Substitutions in a nanobody against an archaeal exosome protein

The site on this exosome protein from unclassified Theionarchaea posed a problem of mixed chemistry. Aliphatic and charged side chains lay close together on its strands, beside a loop bearing two aromatic rings, so a binder had to cover nonpolar surface without leaving polar groups unpaired. All structures and binding effects described here were predicted by computation, and none was measured.

Target sequence: MIEIGHITIQTLCHATEKEESVLKALKKLYPTFEKRTVTGYFGNPISIFEATITRTKEIASVVNMMKEHFAAQLKDDLKRRIDKKGNLYIRVDKQELYHGNFVAKDSGEVKITIHIQSYPFRVEDAIRYAEELFGH

Starting nanobody: DVQLVESGGGLVQAGGSLRLSCAASGFTLRDDIMYWGRQAPGKGREWVSFIIGDVWLEAYASSVKGRFTISRDNAKNTLYLQMNNLKPEDTALYYCAKQSLGSKKDFDSWGQGTQVTVSS

Residues were numbered sequentially along each chain, not by an antibody scheme. All substitutions were in the nanobody, and each mutant was compared with the template, the best design up to that point.

The CDR2 substitutions L57H and A59T were predicted to destabilize the complex. L57 had rested against target Q10, T11 and L12, while A59 grazed target L12 and H14. The mutant could not be placed reliably, but polar histidine may have suited that strand less well than leucine.

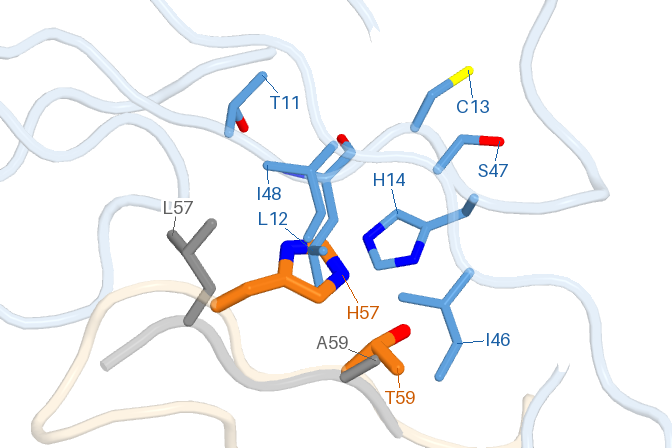
L57H and A59T overlaid on the template's pose near target T11, L12 and H14, with old side chains gray, new ones orange and target residues blue. Only one of the repeated predictions is pictured each time, with dashes for its possible hydrogen bonds; the text goes by what most predictions agree on, which may be fewer bonds.

With L57I and E58Q, the nanobody was less likely to bind, by the model. Its position was uncertain, although neutral glutamine could not have reproduced the salt bridge from E58 to target R91. The different branching of isoleucine may also have mattered.

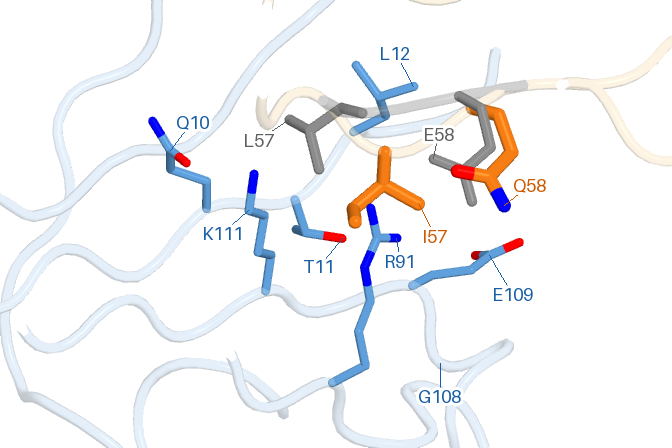
L57I and E58Q overlaid on the template's pose near target Q10, L12 and R91.

In CDR3, Q99L with F107M was predicted to destabilize the complex. Q99 had hydrogen-bonded to the backbone of target T39 and Y41, and F107 had brushed that tyrosine. No dependable geometry emerged, but a leucine side chain cannot form such bonds, which offered one explanation.

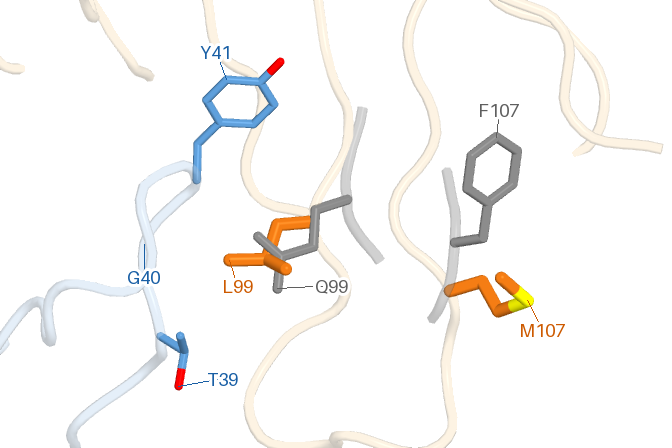
Q99L and F107M beside target T39, G40 and Y41.

W56D in CDR2 and S100P in CDR3 were together predicted to stabilize the complex, and this mutant became the template. Position 56 kept its backbone hydrogen bond to target R91, and nanobody L57 gained packing against target K111. Position 100 made no lasting contact in either form. Aspartate may have suited its basic neighbours, or proline may have stiffened CDR3, but the effects were not separated.

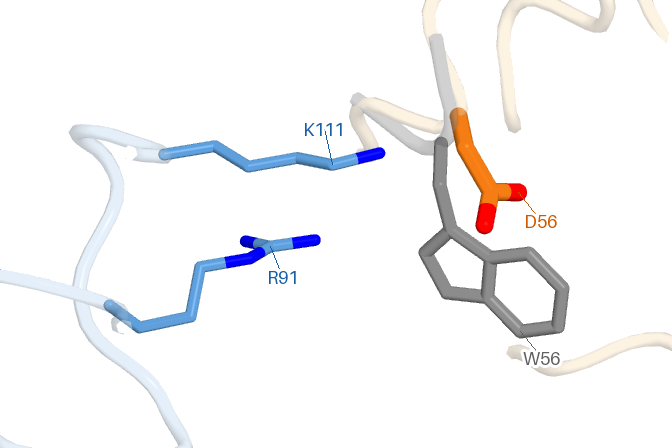
W56D beside target R91 and K111.

Combining the reversion D56W with F107P made binding less likely, by the model. The backbone bond to target R91 persisted, but where F107 had covered target Y41 and F42, proline reached only Y41. Either the smaller contact or the lost charge could have contributed.

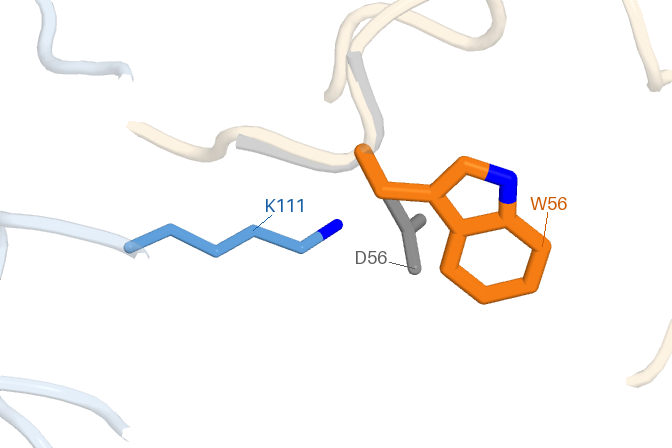
D56W beside target K111.

The triple substitution D32N, D56W and F107P was predicted to stabilize the complex, and all three were carried forward. W56 only skimmed target R91 and K111, P107 again met only target Y41, and nanobody Q99 lost its packing on that ring. The sole difference from the preceding mutant was D32N in CDR1, which therefore accounted for the reversal in this background. Neither side chain at position 32 steadily touched the target, so the contacts did not explain why.

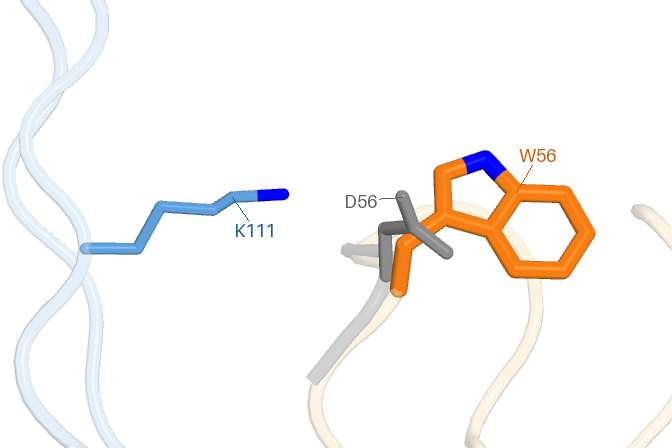
D56W in the triple mutant, beside target K111.

The V55Q and E58Y mutant was far less likely to bind, by the model. In CDR2, V55 had packed against target Q10 and made a backbone hydrogen bond to target K111, while E58 paired with target R91. The new arrangement was unresolved, but losing both a compact nonpolar group and a charge partner was a plausible cause.

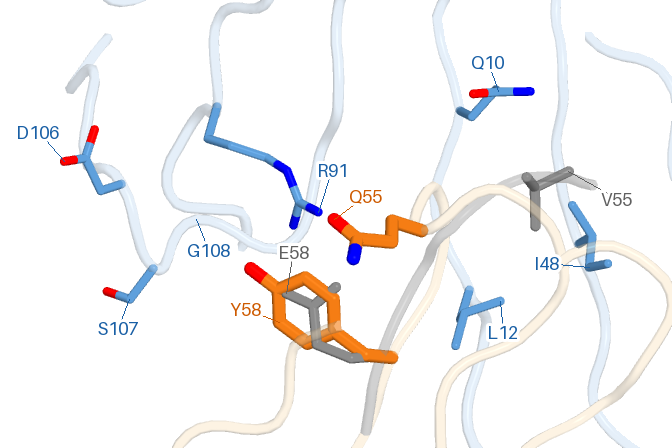
V55Q and E58Y overlaid on the template's pose near target Q10, I48 and R91.

For I33R in CDR1 with D54T in CDR2, the prediction was a strongly destabilized complex. I33 had lightly touched target V38 and T39, and D54 had formed a salt bridge with target R36. The model gave no trustworthy placement, though removing an acid and adding a base near that arginine may have been unfavorable.

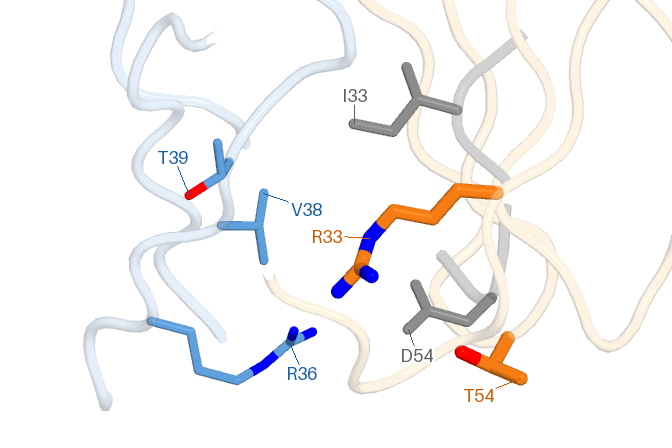
I33R and D54T beside target R36, V38 and T39.

E58W, paired with S103T in CDR3, lowered the modelled likelihood of binding. Tryptophan lay against target R91 in place of the salt bridge, and position 103 lost a faint contact with target T39. Nanobody A59 gained packing on target H14, while nanobody I52 lost it on target L12. Every mutant lacking E58 had fared worse, suggesting that its charge mattered, although each carried a second substitution.

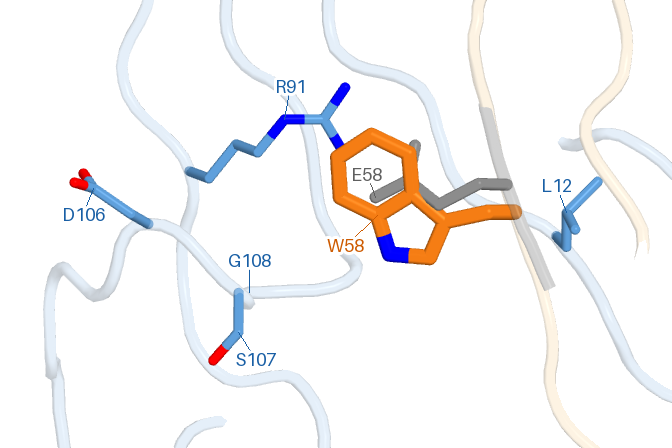
E58W beside target L12 and R91.

A59L and P107V were predicted to destabilize the complex greatly. Leucine pressed against target L12 and H14, which alanine had scarcely reached, and valine retained the contact with target Y41. These contacts left the loss unexplained.

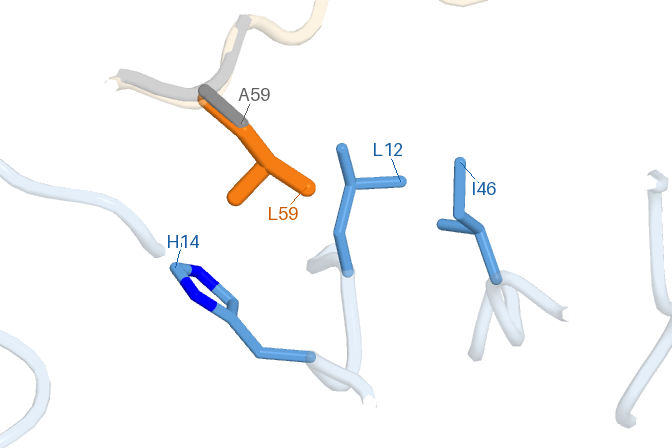
A59L beside target L12, H14 and I46.

I33W together with D106N in CDR3 left the nanobody much less likely to bind, by the model. Tryptophan settled against target V38, but asparagine lost the hydrogen bond that nanobody D106 had made to the backbone of target F42. Bulk at position 33 may have been poorly tolerated, although neither substitution was tested alone.

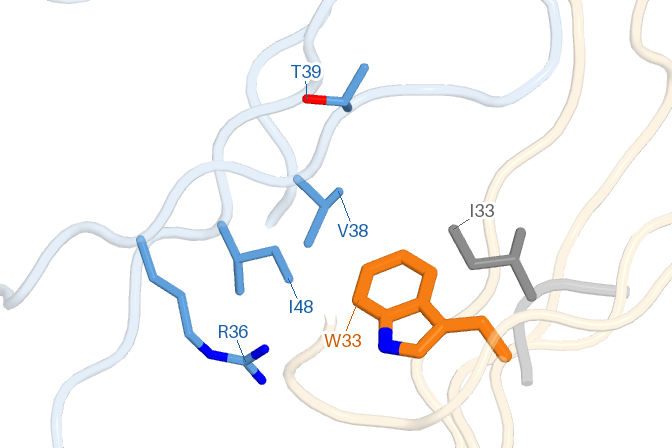
I33W beside target R36, V38, T39 and I48.

Within CDR1, I33R with Y35G was predicted to destabilize the complex severely. Y35 had both leaned on target Y41 and hydrogen-bonded to its backbone, and glycine had no side chain for either role. The mutant's orientation was uncertain, and arginine at position 33, present in an earlier unfavorable mutant, may have shared responsibility.

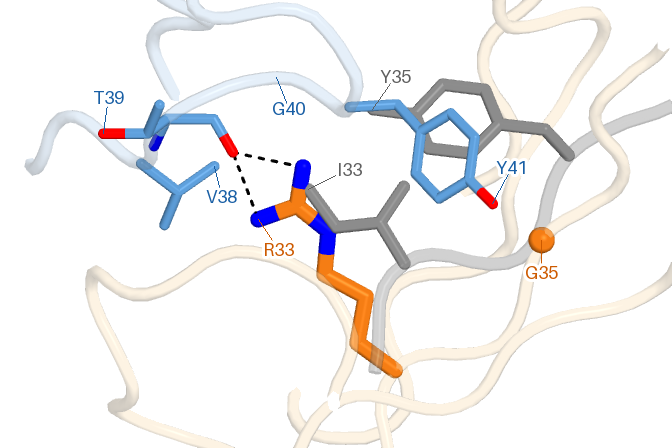
I33R and Y35G beside target V38, T39, G40 and Y41.

The CDR3 substitutions S103D and D106W made binding more likely, by the model, and both entered the template. Neither new side chain held a steady contact, and the bond from position 106 to the backbone of target F42 disappeared, so that bond was evidently dispensable. Elsewhere, nanobody F50 gained packing against target F42, and nanobody V55 against target I48. The benefit may thus have been indirect, arising from a closer fit between nonpolar surfaces.

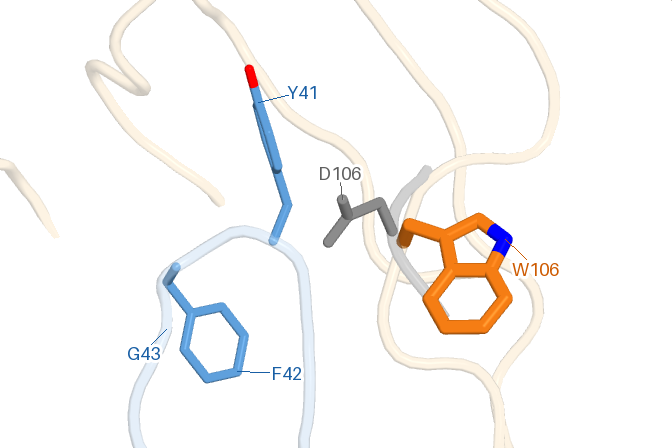
D106W beside target Y41, F42 and G43.

A mutant carrying Y35Q and P107W was far less likely to bind, by the model. Glutamine touched target G40 and F42 and hydrogen-bonded to target N44, but lacked tyrosine's interactions with target Y41. Nanobody positions 47 and 107 also lost that ring, and the packing just gained by F50 and V55 vanished. New contacts from nanobody I33, W47 and W56 apparently could not make up for these losses.

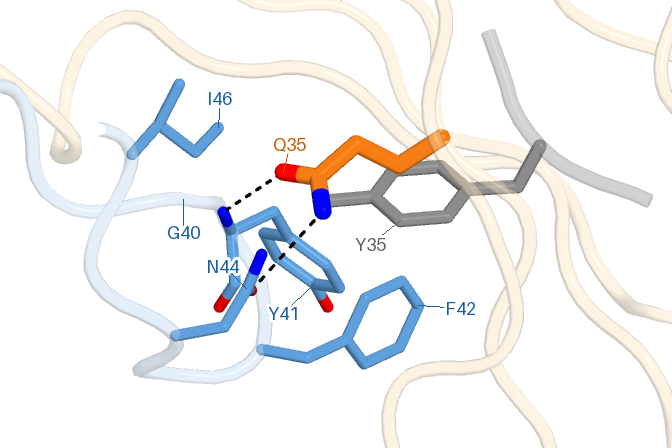
Y35Q beside target G40, Y41, F42 and N44.

F50M in CDR2 and Q99T in CDR3 were predicted to destabilize the complex markedly. Methionine stayed on target I46 but missed target F42, and the shorter threonine made neither of glutamine's bonds to the target backbone. Nanobody Y35 also left target F42 and moved its hydrogen bond from the backbone of target Y41 to that of T39. Together, the substitutions probably loosened the modelled hold on the aromatic loop.

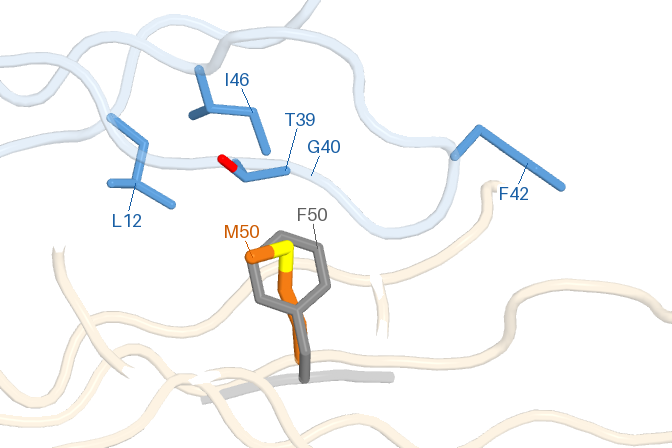
F50M beside target L12, F42 and I46.

The best design overall was the template that acquired S103D and D106W. It also differed from the start by D32N, S100P and F107P, with position 56 back at tryptophan. By the model, it was far more likely to bind than the starting nanobody, and its interface was predicted with confidence.

Final nanobody: DVQLVESGGGLVQAGGSLRLSCAASGFTLRDNIMYWGRQAPGKGREWVSFIIGDVWLEAYASSVKGRFTISRDNAKNTLYLQMNNLKPEDTALYYCAKQPLGDKKWPDSWGQGTQVTVSS

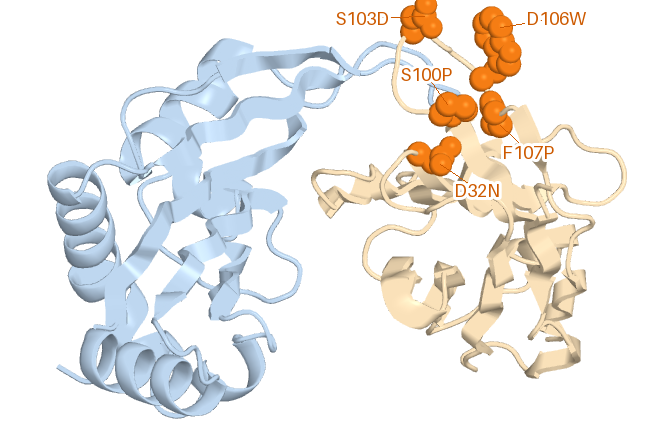
The final complex, with the target pale blue, the nanobody pale orange and side chains that differ from the start as orange spheres.

The predictions favored a binder that enclosed target Y41 and F42 with aromatic side chains, supplied by Y35, framework W47 and F50, with P107 alongside. The backbone of that target loop called for hydrogen-bonding partners, namely the side chains of nanobody Y35 and Q99 and the main chain of K104 and K105. On the strands, the favored arrangement placed aliphatic I52, V55 and L57 over target Q10, L12 and I48, with nanobody D54, E58 and K65 opposite target R36, R91 and E109, respectively.

The predictions disfavored mutants that removed the acids at positions 54 or 58, replaced Y35, F50, V55, L57 or Q99, or enlarged positions 33 or 59, although each such change was accompanied by another. The favored mutants preserved this core, and each altered at least one loop position with little direct contact (32, 100 or 103).